# Tuning a minibinder for segregation and condensation protein B

The target is segregation and condensation protein B from Spirochaetota, possibly a single domain of it.

Target sequence: MNEQLDLDAALISAILFLENEPISEEKLAKISGLTLEQTSLALQRICSEFDQPIHGFAPIRREERWIFAPKLAFWDKLKDHYGKRNEMRLSRAAMETLAIIAYSQPITRAEIEAIRGVNVDAMVRLLLEKNLIAEISKRDVPGKPMQYGTTKEFLRCFGLNSIEDLPKLDEVENSRFSRLETPEG

The site is mostly helical, with a hydrophobic patch around target Met95, Ala99, Phe154 and Phe158 and charged residues at its edges. The binder has 71 residues and rests its third helix there.

Starting binder: MKEAMLEAAKILYEAEPDYSLEEFEEIVEEYLKENGLDIFNDDNYEENEQYILELYMAFLVLQRKRKLRKR

Structure prediction before any mutation:
């Protein structure tokens, strides 16, 4: 009766198992050879199956994309050992470059290089590819260099409602300093 | 929770070593445990992990500024 749906769900679940990143239903359909409707029904069937308490992980939909992930109920027990530190895996160089842009935007490539002391072409290209930064505008100076800033994807990845919610540098650097010094003075 | 994480970041910045993300995270987590807090046994685990990354970004910028000032 629903044997084909179960086979479709098995195929889609295998694809989800092999994927290391959230994947759209359109791409799932393309890989599986199923229609979008068949793919959607298969995903519903997978969700129904993995809702059973014997399963420790389930398909999660985030931003119209799907990925298998451990059920939230188990995070309290598992987080000490398996904390999800690397969903946003960037090298130290890329992370530093991203941080400079986040705190100094709008900023040009030359300004980033001046702060870092090295060429940043590869880092900027990587961050653009990951959609963590974007070209904002050209600065109105000779050469009209492109300026960069963070994106809504950056905000979503770092759990921020706005860029202003980043930790204030002064709070990390200066809040320990005592009594008689004023921040302005 | 966030207040304790911020305090750990201040301590790490004052210590001056150039910590990797992994070292930074481990020390913050250890600091929290020493103060009776467990980031992994908290309903806001994802937000707390994101906040550690945010603090690390601030740390990296501040360390870079410190290096520029020493020139």

Every structure and binding effect here is predicted by computation, not measured. Each candidate is built on, and compared with, the best so far, called the working design. Mutations are always in the binder.

## Y13K+R64V+L68M

Binder Tyr13 rests on target Glu173. Arg64 forms a salt bridge with target Glu96 and, like Leu68, touches Ile115. Does this variant hold on more tightly? Seemingly not; its predicted grip loosens sharply. No reliable pose emerges, so contacts cannot tell us which mutation is responsible.

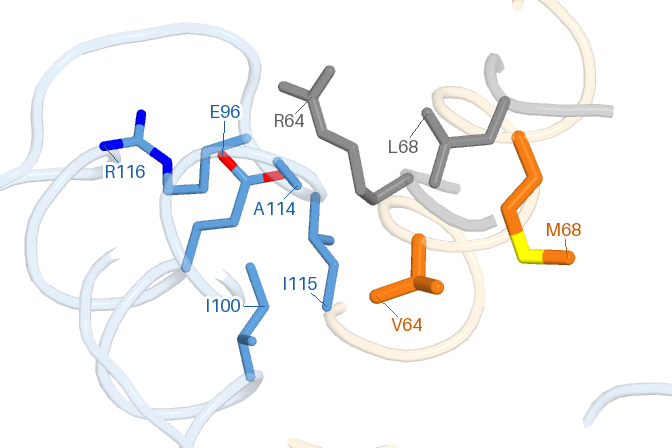
R64V and L68M overlaid on the earlier pose near target Glu96 and Ile115, with old side chains gray, new ones orange and target residues blue. These views use one predicted model apiece and draw its polar contacts as dashes; the text goes by what most predictions agree on, which may be fewer bonds.

## F40E+K65V+L68S

Binder Phe40 lies against target Lys79 and Leu68 against Ile115, while Lys65 has no regular partner. Is the predicted effect on affinity positive, negative or null? Negative. Glu40 and Val65 make no lasting contact, Ser68 only grazes Ile115, and the second helix lets go of target Arg85. Losing two hydrophobic contacts may explain the decline.

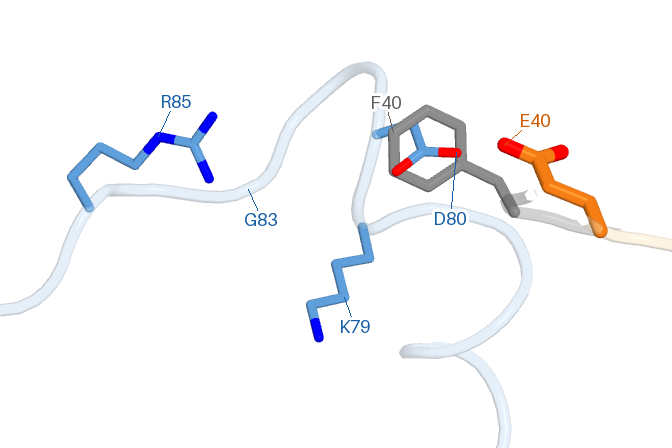
F40E near target Lys79 and Arg85.

## E29Q+E54L+Y56W+A58F

Binder Glu29 pairs with target Arg85. On the third helix, Glu54 touches target Phe158, Leu160, Leu166 and Pro167, Tyr56 touches Met95, and Ala58 touches Tyr103. Does the binder become less sticky? Yes, the prediction says so. The salt bridge goes and the pose shifts: Leu54 loses Leu166, Trp56 reaches Arg92, and Phe58 trades Tyr103 for Pro167 and Leu169. The larger rings may displace the helix.

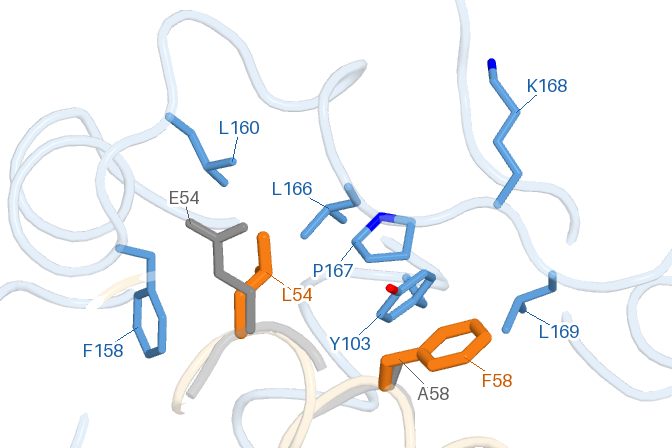
E54L and A58F near target Tyr103, Phe158 and Pro167, with the old binder overlaid on the new pose.

## F40Y+Y45W+M57F+R64E

Binder Phe40 touches target Lys79, which Tyr45 only brushes. Met57 sits in the hydrophobic patch, and Arg64 pairs with target Glu96. Would these mutations strengthen the grip? No, they weaken predicted binding. Tyr40 and Trp45 reach target Trp75 and Phe57 adds Leu98, but Glu64 puts a negative charge beside Glu96. That repulsion plausibly outweighs the added packing.

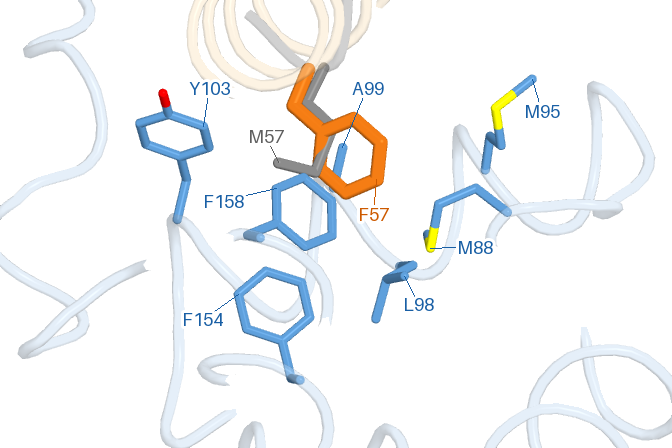
M57F among target Met95, Leu98, Phe154 and Phe158.

## E54Q

Binder Glu54 lies among target Phe158, Leu160, Leu166 and Pro167. Does the glutamine variant hold on more tightly? Seemingly yes, by prediction, and it becomes the working design. Gln54 stays against Leu160 and Pro167 and hydrogen-bonds to the Phe158 backbone. A neutral amide probably costs less to bury than a charge, and it can donate a hydrogen bond.

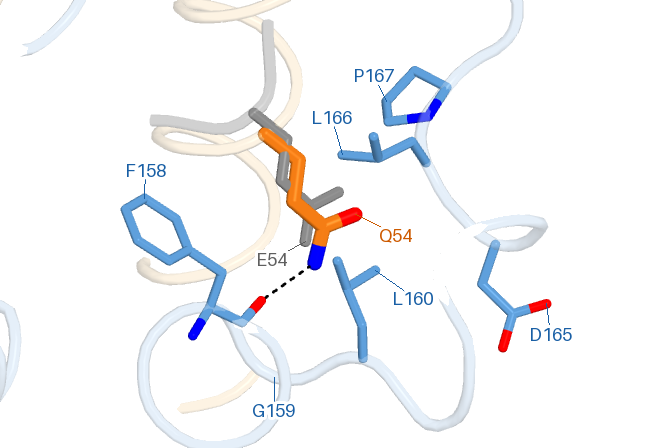
E54Q beside target Phe158, Leu160 and Pro167.

## Y13W+Q54M+M57F

Binder Tyr13 touches target Glu173, Gln54 bonds to the Phe158 backbone, and Met57 meets Ala99, Phe154 and Phe158. Is the computed effect positive, negative or null? Strongly negative. Trp13 adds target Val172 and Phe177, and Phe57 adds Leu98, but Met54 cannot keep the hydrogen bond and the pose moves. The lost bond or crowding at 57 could be responsible.

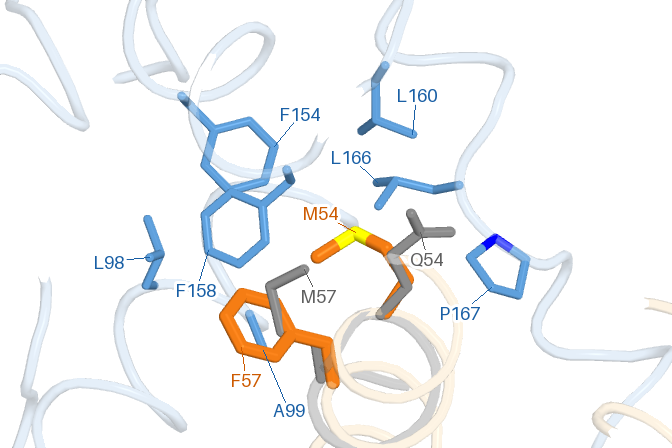
M57F and Q54M near target Leu98, Phe158 and Leu160.

## D42E

Binder Asp42 sits in a loop with no stable target contact. Does glutamate make the binder less sticky? No, it is predicted to be about equally sticky, and the working design stands. Glu42 reaches target Leu72 and salt bridges appear elsewhere, but these contacts bring no clear benefit.

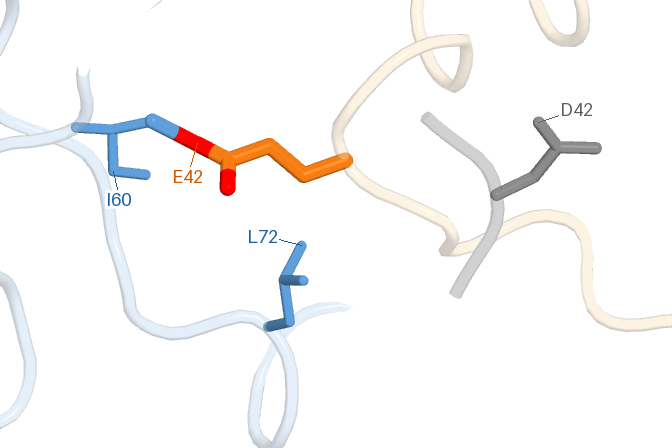
D42E near target Ile60 and Leu72, with the old binder overlaid on the new pose.

## Q50N

Binder Gln50 leans on target Phe158 and Gly159. Would a shorter amide strengthen the grip? No, predicted binding stays roughly where it was, so Gln50 remains. Asn50 keeps both contacts and hydrogen-bonds to target Lys84, a bond that may add little where water competes for it.

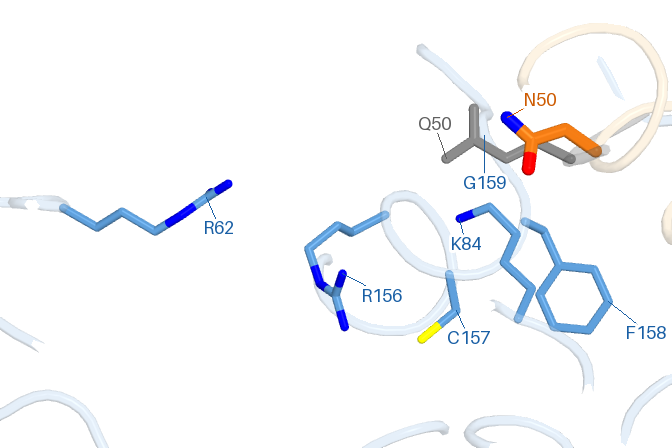
Q50N near target Lys84, Phe158 and Gly159.

## L6I+R64G+L68F

Binder Leu6 touches target Val172, and Leu68 touches Ile115. Arg64 pairs with target Glu96 and hydrogen-bonds to the Arg116 backbone. Does this variant hold on more tightly? Seemingly not; its modelled grip loosens. Ile6 merely skims target Glu171, while Gly64 and Phe68 have no lasting partners. The missing arginine is a likely contributor, and glycine also tends to destabilize helices.

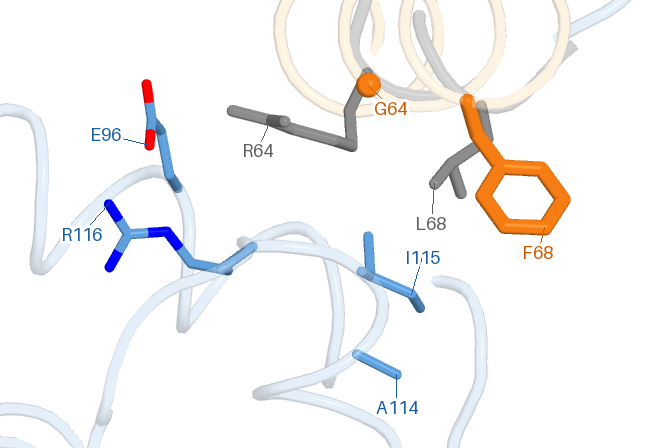
R64G and L68F near target Glu96, Ile115 and Arg116.

## D18W+Y45H+L55W+A58W

Binder Asp18 grazes target Arg92, and Tyr45 grazes Trp75 and Arg85. Leu55 rests on target Pro167, and Ala58 on Tyr103. Is the predicted effect positive, negative or null? Very negative. Trp18 and His45 make only faint contacts, and Trp55 keeps Pro167. Trp58 leaves Tyr103 for Pro167, Leu169 and Val172 as the pose shifts. This echoes Phe58, suggesting little room for a ring there.

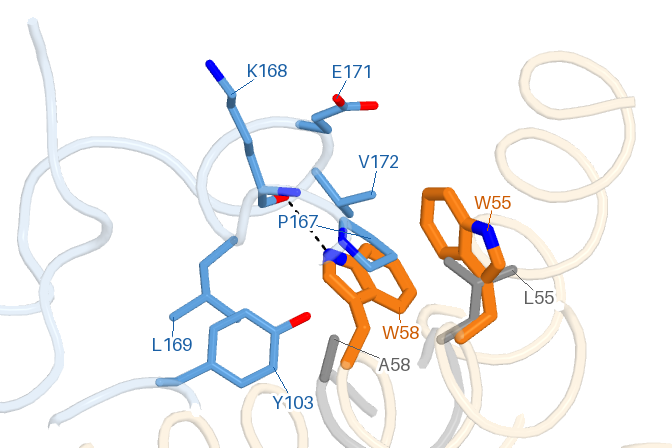
A58W and L55W near target Tyr103, Pro167 and Leu169.

## K10R+E25V+F40Y

Binder Lys10 touches target Val172 and hydrogen-bonds to Ser175. Glu25 has no regular partner, and Phe40 lies against target Trp75 and Lys79. Does the binder become less sticky? No, it is predicted to be stickier, and all three mutations join the working design. Arg10 keeps Val172 and bonds to the Glu171 backbone, despite nearing positively charged Arg179. Val25 and Tyr40 make no consistent contact, so Arg10 is a plausible but unproven source of the gain.

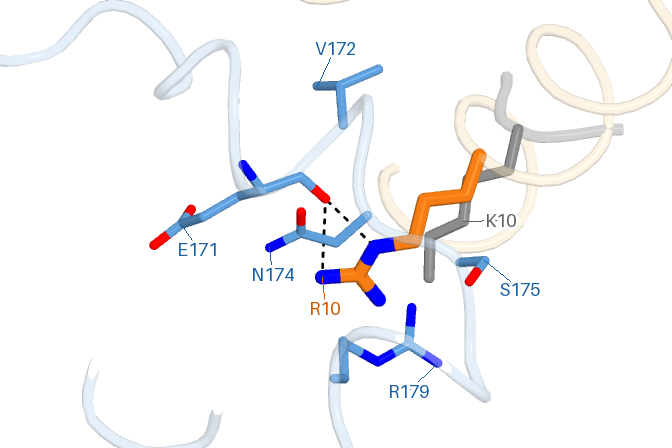
K10R near target Glu171, Val172 and Arg179.

## D42E

Binder Asp42 still has no stable partner. Would glutamate strengthen the grip in this new background? No, computed binding hardly changes, and the working design stays. Glu42 just brushes target Arg62, probably too lightly to matter.

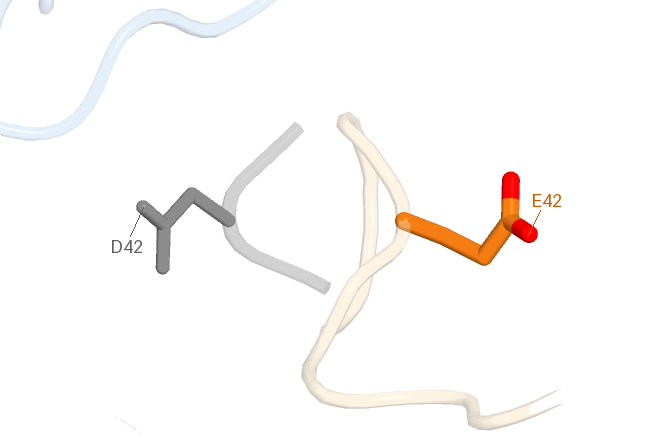
D42E with the old binder overlaid on the new pose and no target residue near enough to draw.

## L60A

Binder Leu60 sits against target Met95 and Glu96. Does the alanine variant hold on more tightly? Seemingly not; the predicted grip loosens. Ala60 loses Met95 and scarcely reaches Glu96. With only one mutation, the cause is clear, and the likely mechanism is lost hydrophobic packing.

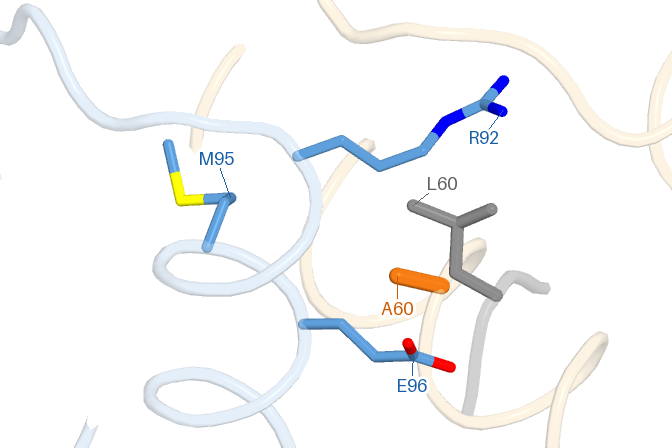
L60A near target Arg92, Met95 and Glu96.

## E16G+E26D+D42E+M57L

Binder Glu16, Glu26 and Asp42 lack regular partners, while Met57 meets target Ala99, Phe154 and Phe158. Is the predicted effect positive, negative or null? Positive, and all four enter the working design. Leu57 keeps those contacts and adds Met95, and binder Leu60 gains target Arg92. The other three mutated residues make faint contacts at most. Leucine may fit the patch more snugly, though it is never tried alone.

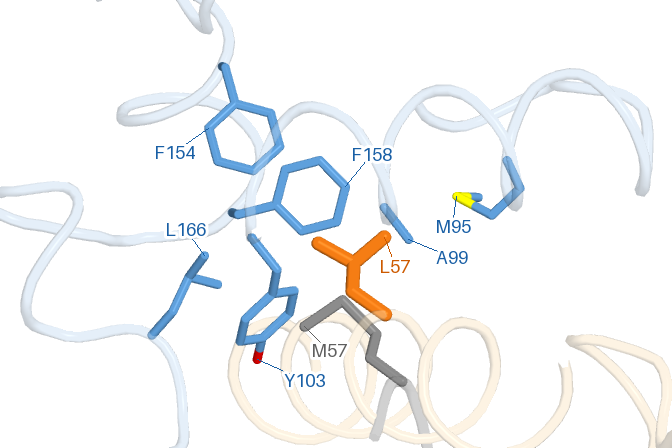
M57L among target Met95, Ala99, Phe154 and Phe158.

## Q50N+L53M+K65Q

Binder Gln50 bonds to the target Arg156 backbone and, like Leu53, touches Phe158. Lys65 skims target Leu169. Does the binder become less sticky? No, predicted stickiness is about the same, and the mutations are set aside. Asn50 bonds to target Lys84 instead, Met53 adds Arg85, and Gln65 still skims Leu169. Both contacts with Phe158 survive, which may explain the tolerance.

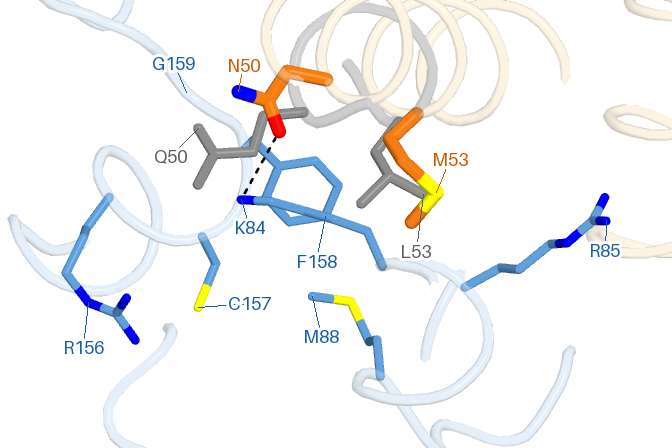
Q50N and L53M near target Lys84, Arg85 and Phe158.

## Y56D

Binder Tyr56 lies on target Met95. Would aspartate strengthen the grip? No, predicted binding becomes far weaker. Asp56 still touches Met95, but the pose shifts, separating binder Leu6 from target Val172 and breaking the bond from Arg10 to the Glu171 backbone. A small charged group is probably a poor cover for this hydrophobic surface.

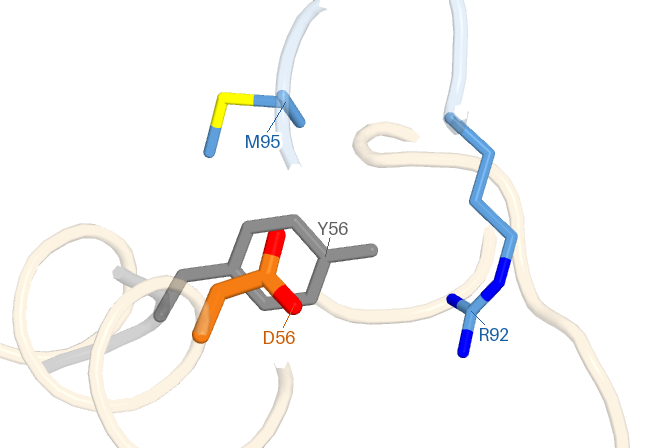
Y56D near target Arg92 and Met95.

## What this target wants from a binder

The best design carries K10R+E16G+E25V+E26D+F40Y+D42E+E54Q+M57L. It has a confidently modelled interface and is predicted to bind far better than the start.

Final binder: MKEAMLEAARILYEAGPDYSLEEFVDIVEEYLKENGLDIYNEDNYEENEQYILQLYLAFLVLQRKRKLRKR

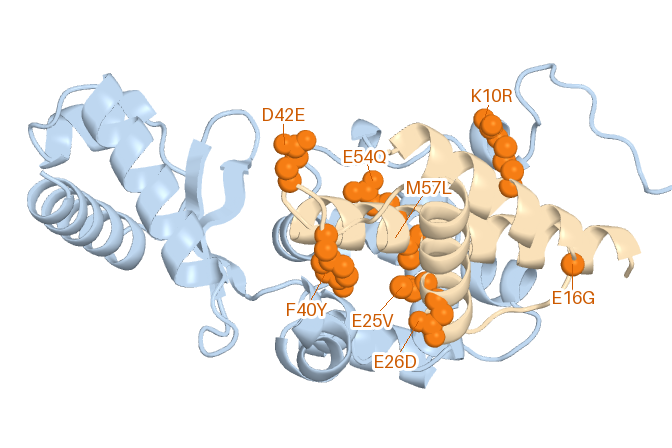
The final complex, with the target pale blue, the binder pale orange and side chains that differ from the start as orange spheres.

The predictions favor a closely fitted third helix. Single mutations give the firmest guidance: neutral Gln54 bonding to the target Phe158 backbone, a large side chain such as Tyr56 over target Met95, and Leu60 beside it.

Combined mutations suggest, less certainly, leucine at 57 in the hydrophobic patch, small Ala58 against target Tyr103, Arg64 paired with target Glu96, and Leu68 on target Ile115. Binder Val61 and Leu62, never mutated, extend the packing to target Leu169. On the first helix, Leu6 and Arg10 meet target Glu171 and Val172. Conservative swaps at binder positions 42 and 50 make little difference.

The predictions argue against an acid at 54 or 56 and against shrinking Leu60. Replacing Arg64 or placing rings at 57 or 58 appears only in poorer candidates, always alongside other mutations. Extra contacts are no guarantee of better predicted binding, especially when the binder shifts to make them.